The target is human putative small nuclear ribonucleoprotein G-like protein 15.

Target sequence: MSKAHPPELKKFTDKKFSLKLNGGRHVQGILRGFDPFMNLVIDECVEMATSGQQKNIGMVEIRGNSIIMLEALERV

Starting nanobody, numbered sequentially along its chain: QVQLQESGGGLVQPGGSLRLSCAASGFTDNNTAMSWVRQAPGEGREWVSVISWDGSTPYYVDSVKGRFTIARDNVKNTLYLLMDSLKSDDTAVYYCAKEDGNDPDYFFLYWGQGTQVTVSS

All structures and binding outcomes here are computed predictions, not laboratory measurements.

The first design changes D to G at position 105, in the binder's CDR3 loop. D105 forms a salt bridge with target R25 and hydrogen bonds to S66 and the backbone of R63. The modelled interaction gets weaker. Glycine keeps only the backbone bond, suggesting that the polar side-chain contacts matter. The starting design remains the parent, the best so far and the base for further mutations.

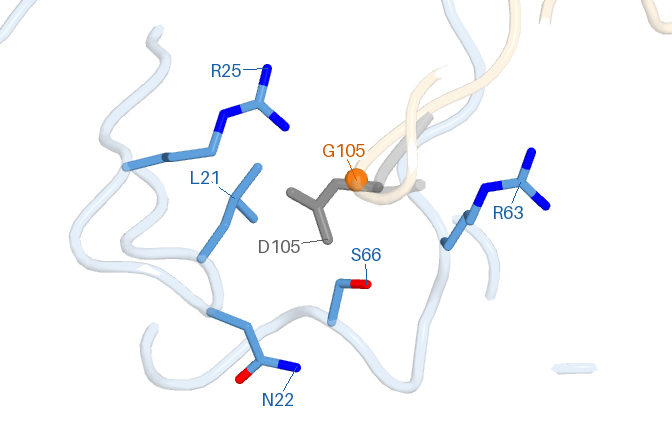
D to G at position 105, with the old side chain gray, the new residue orange, and target residues including R25, R63 and S66 blue. Only one of the repeated predictions is pictured each time, with dashes for its possible hydrogen bonds; the text goes by what most predictions agree on, which may be fewer bonds.

Next comes E to R at position 99, also in CDR3. E99 sits close to target D35 and E61, which share its negative charge. This design ranks better and becomes the parent. R99 forms salt bridges with both residues, so the likely reason is that attraction replaces repulsion.

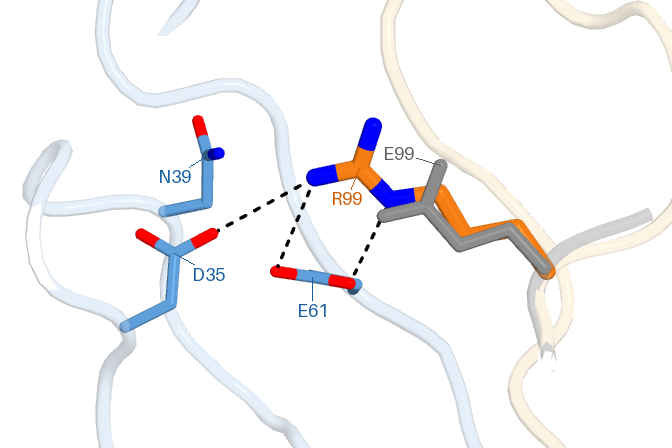
E to R at position 99, beside target D35, N39 and E61.

The third design combines N to R at position 31, N to S at 102, P to E at 104 and F to W at 108. N31, in CDR1, and N102 have no stable contacts; P104 hydrogen bonds through its backbone to target R63, and F108 rests against target V60. The ranking is essentially unchanged, and the parent stays. W108 adds packing and a hydrogen bond to the backbone of target I57, E104 makes backbone bonds to target R63 and S66, and S102 grazes R63. Extra contacts do not guarantee a predicted gain.

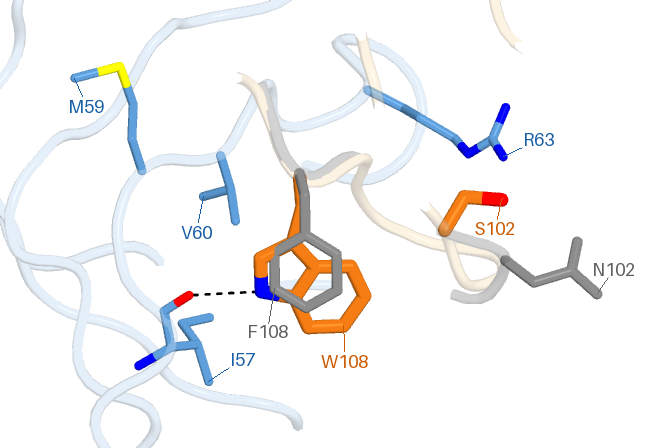
F to W at position 108 and N to S at 102, with target I57, V60 and R63.

Another combination is N to R at position 31, F to Y at 107 and F to I at 108. N31 is free of the target, F107 pairs its backbone with target E61 and lies against R63, and F108 touches target V60. The design underperforms in silico. Y107 adds a hydrogen bond to R63, but I108 only skims target I57, M59 and V60. Poorer packing or the added hydroxyl could be responsible.

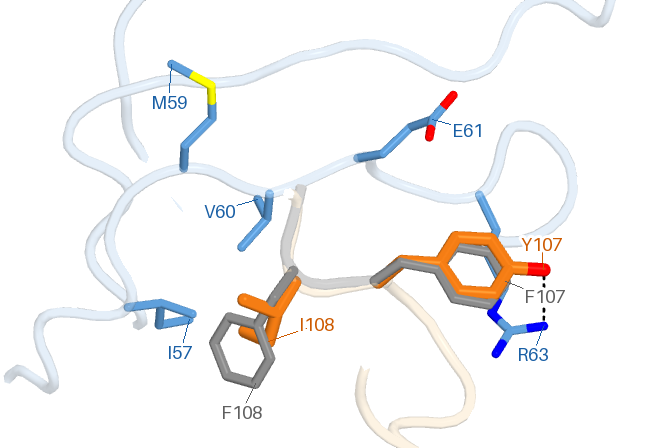
F to Y at position 107 and F to I at 108, near target I57, V60, E61 and R63.

A single mutation, F to H at position 107, changes the ring lying against target R63. The predicted effect is negative. Histidine keeps that packing and the backbone bond to target E61, and even hydrogen bonds to R63. The contacts do not explain the loss, though a larger, nonpolar ring may cover the arginine better.

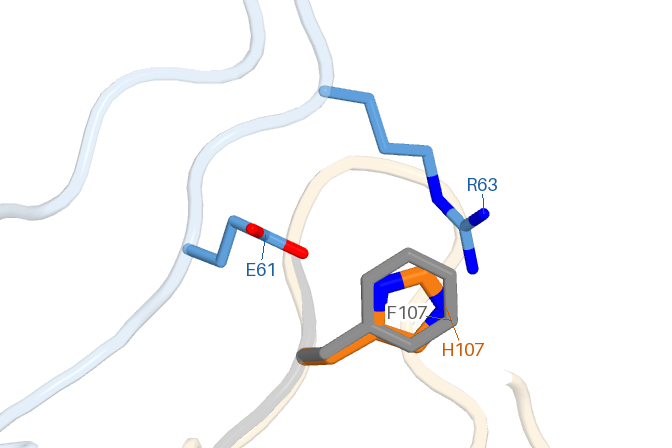
F to H at position 107, with target E61 and R63.

Now take P to Y at position 104, Y to N at 106, F to Q at 107 and F to V at 108. In the parent, P104 and F107 contact target R63, F108 meets V60, and Y106 covers target I57, V60 and I62. The predicted loss is large, and the binder has no reliable placement. Stripping aromatic rings from the loop plausibly removes much of its packing, but no single mutation can be blamed.

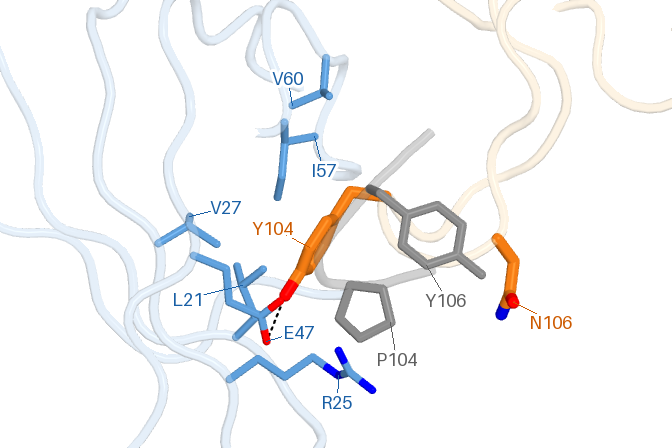
P to Y at position 104 and Y to N at 106, with the parent overlaid on the new pose near target R25, I57 and V60.

The seventh design uses N to S at position 102, P to E at 104 and F to W at 108. N102 has no steady partner, P104 bonds to target R63, and F108 touches target V60. It outperforms the parent in silico, and all three mutations carry forward. S102 brushes R63, E104 keeps the backbone bond, and W108 packs against target I57 and V60 while hydrogen bonding to the I57 backbone. Tryptophan's broad ring and NH donor may help, although its effect is not isolated. The third design differs only by R31, whose influence the contacts leave unexplained.

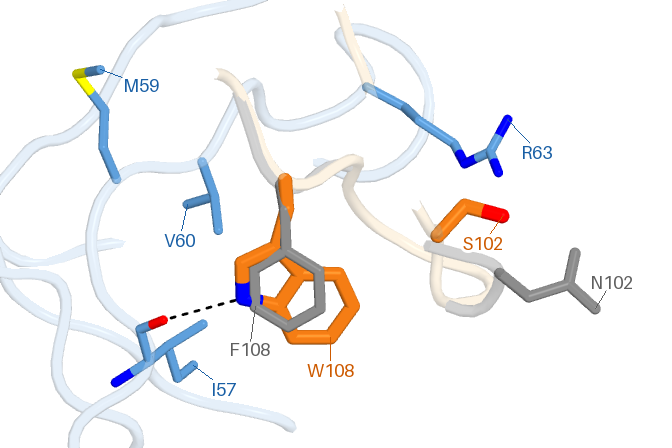
F to W at position 108 and N to S at 102, beside target I57, M59, V60 and R63.

On this parent come R to G at position 99, S to P at 102 and F to S at 107. R99 bridges to target D35 and E61, while S102 grazes target R63 and F107 lies against it. The modelled interaction gets much weaker. G99 and P102 make no lasting contact, and S107 keeps only its backbone bond to E61. Losing both charge pairing and ring packing is the likely cause.

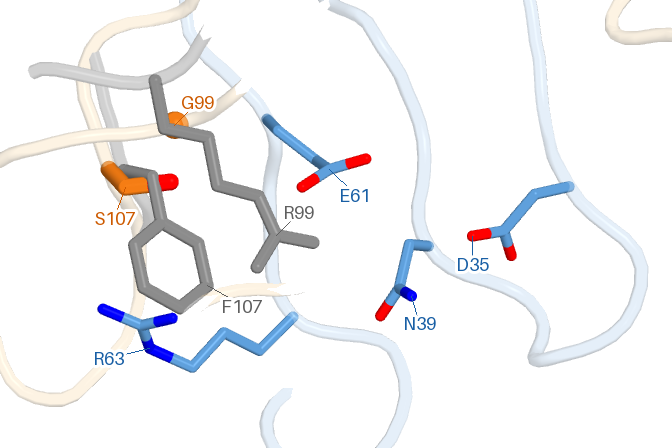
F to S at position 107 and R to G at 99, with target D35, E61 and R63.

Consider Y to K at position 106, where tyrosine covers target I57, V60 and I62. The design ranks worse. The binder shifts to a different pose, with lysine only just reaching target R63 and S66. A flexible, charged side chain seems a poor match for that hydrophobic patch.

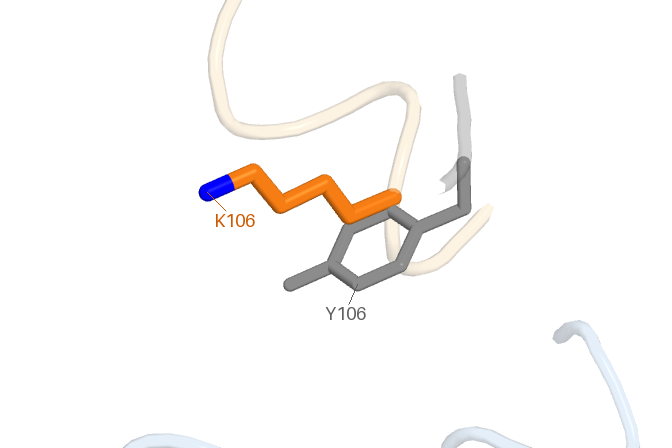
Y to K at position 106, with the parent overlaid on the new pose.

The tenth design makes D to E at position 103, E to T at 104, D to Q at 105 and Y to F at 110. D103 and D105 form salt bridges with target R25, E104 bonds to target R63, and Y110 has no stable contact. The predicted effect is neutral, so the parent stays. The salt bridges disappear, but Q105 hydrogen bonds to target N22 and R25 and packs against L21, and the backbone bonds to R63 survive. Neutral polar contacts may therefore compensate for lost charge pairing.

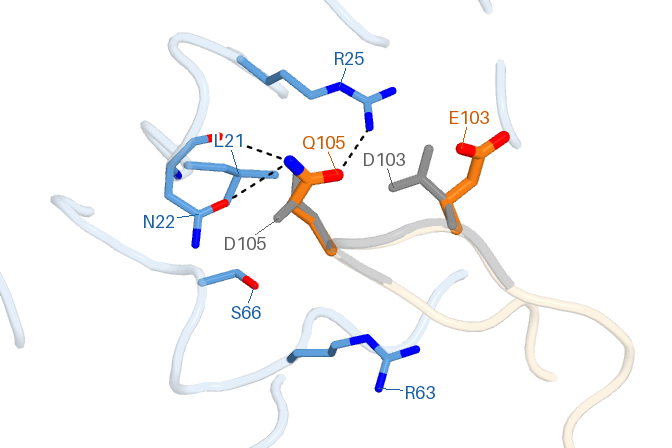
D to Q at position 105 and D to E at 103, near target L21, N22 and R25.

Next are Y to L at position 59, in CDR2, E to D at 104, D to S at 105 and L to Y at 109. On the target, Y59 touches F37, E104 bonds to R63, D105 engages R25 and S66, and L109 meets V41 and the M59 backbone. This design ranks far worse. S105 trades the salt bridge for a hydrogen bond, Y109 spreads onto target V60 and E61, and the binder's framework W47 loses target F34, D35 and P36. The bulkier Y109 may displace the framework, though the other mutations could contribute.

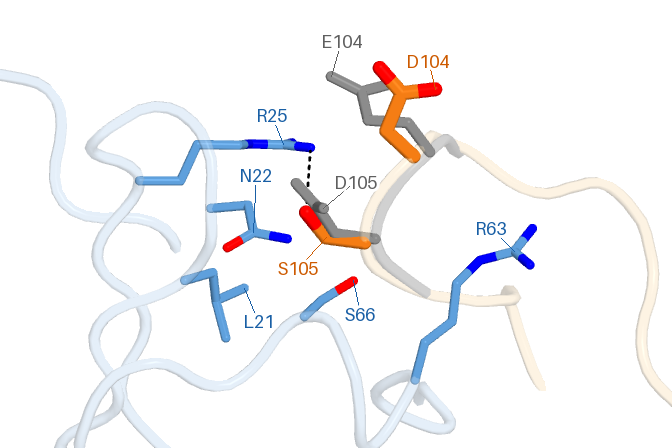
D to S at position 105 and E to D at 104, with target R25, R63 and S66.

Another design joins Y to L at position 59, D to Q at 103 and Y to L at 106. The old residues contact target F37, R25 and the hydrophobic patch around V60, respectively. A large predicted loss follows. No trustworthy pose emerges, so new contacts cannot be assigned; leucine may be too small to replace Y106, but this is untested alone.

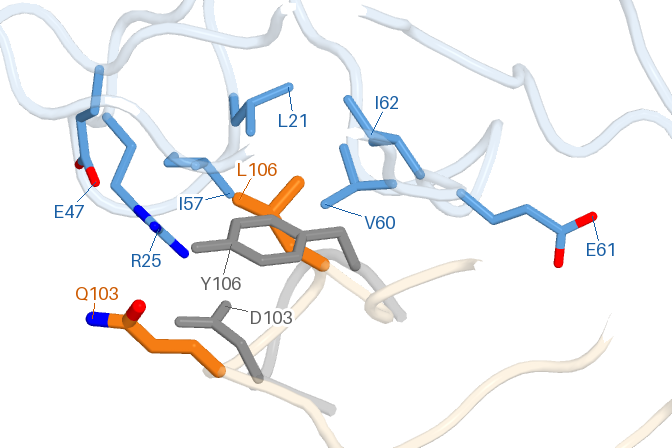
Y to L at position 106 and D to Q at 103, near target R25, I57, V60 and I62.

Y to D at position 106 changes only the residue lying over target I57, V60 and I62. The predicted effect is strongly negative, and the binder's placement becomes uncertain. Aspartate is short and costly to bury. Together with the lysine result, this suggests that the patch prefers a large, uncharged side chain.

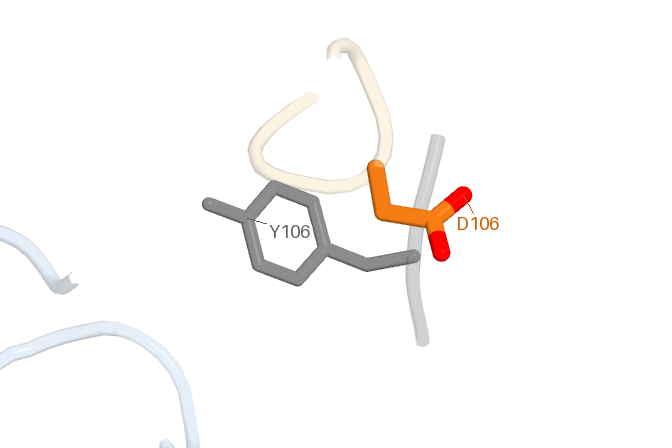
Y to D at position 106, with the parent superimposed on the new pose.

The fourteenth design has D to S at position 29, S to P at 102, E to P at 104 and F to Y at 107. D29, in CDR1, has no steady contact, and the others all touch target R63. It underperforms by a wide margin in silico. Y107 gains a hydrogen bond to R63, while binder W108 loses target V60 and binder W111 loses target V41. The prolines may restrict the loop, or the hydroxyl may shift it; these effects cannot be separated.

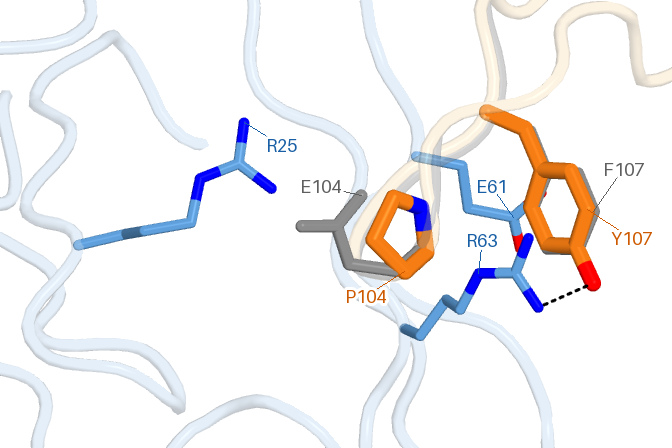
F to Y at position 107 and E to P at 104, with target R25, E61 and R63.

Now consider Y to L at position 106, F to N at 107 and W to F at 108. Together, the old rings cover target I57, V60, I62 and R63. The modelled interaction gets far weaker, with no dependable pose. As in the sixth design, reducing this aromatic stretch probably removes packing that holds the loop in place.

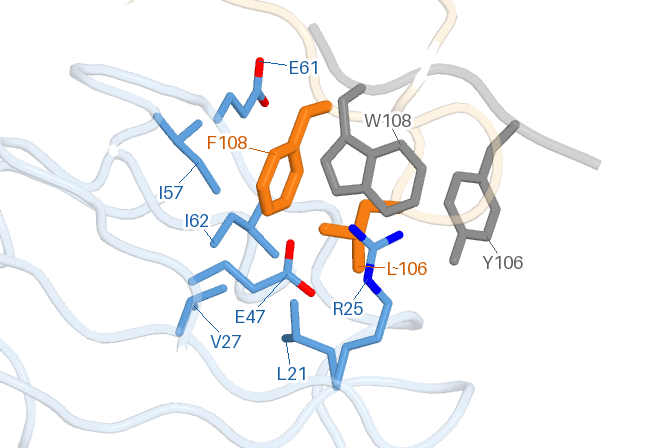
Y to L at position 106 and W to F at 108, with the parent overlaid on the new pose near target I57, E61 and I62.

The sixteenth design changes CDR1 and CDR2: N to R at position 31, A to P at 33, W to P at 53 and P to L at 58. None of the old residues contacts the target consistently. There is a slight predicted gain, and the mutations are kept. L58 lightly touches target F37 as binder Y59 leaves it, while the other new residues make no steady contact. The contacts offer no clear explanation.

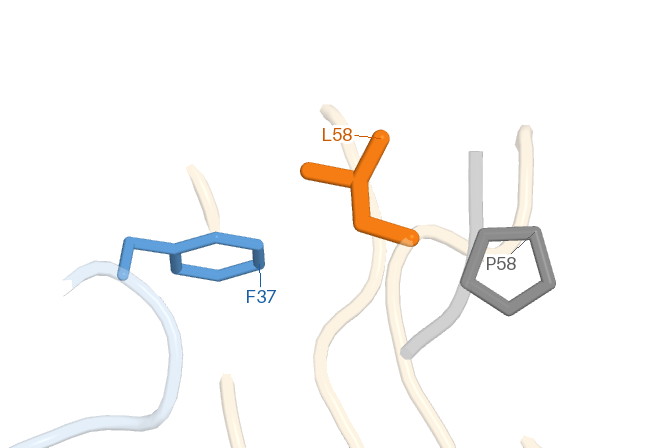
P to L at position 58, beside target F37.

This design is the best overall. It ranks far better than the start, and its interface is predicted with moderate confidence.

Final sequence: QVQLQESGGGLVQPGGSLRLSCAASGFTDNRTPMSWVRQAPGEGREWVSVISPDGSTLYYVDSVKGRFTIARDNVKNTLYLLMDSLKSDDTAVYYCAKRDGSDEDYFWLYWGQGTQVTVSS

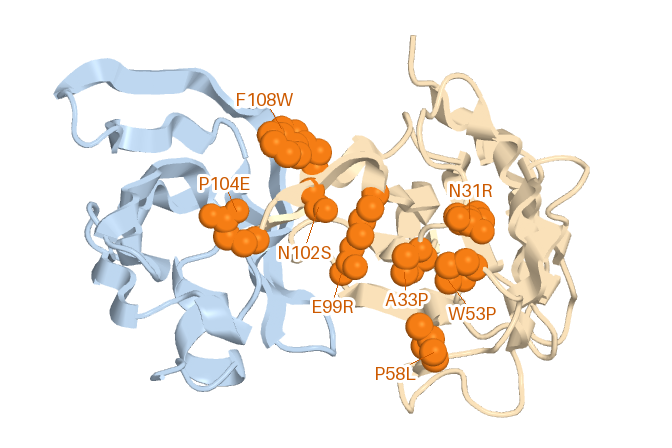
The final complex, with the target pale blue, the binder pale orange, and side chains that differ from the start as orange spheres.

The predictions favor a CDR3 that pairs its backbone with target M59, E61 and R63 and carries an aromatic core. Binder Y106 covers target I57, V60 and I62, F107 lies against R63, and W108, adopted alongside other mutations, packs against I57 and bonds to its backbone. Around that core, they favor arginine at position 99, facing target D35 and E61, and a polar side chain at 105 that reaches target R25. Aspartate serves there, and glutamine is tolerated in combination. Binder L109 and framework W47 supply further hydrophobic packing around target V41, although neither is tested alone.

The predictions disfavor an acid at 99, glycine at 105, either charge at 106 and histidine at 107. Every design that replaces F107 ranks worse, even when it gains a hydrogen bond, and removing several of the loop's rings together brings a large predicted loss.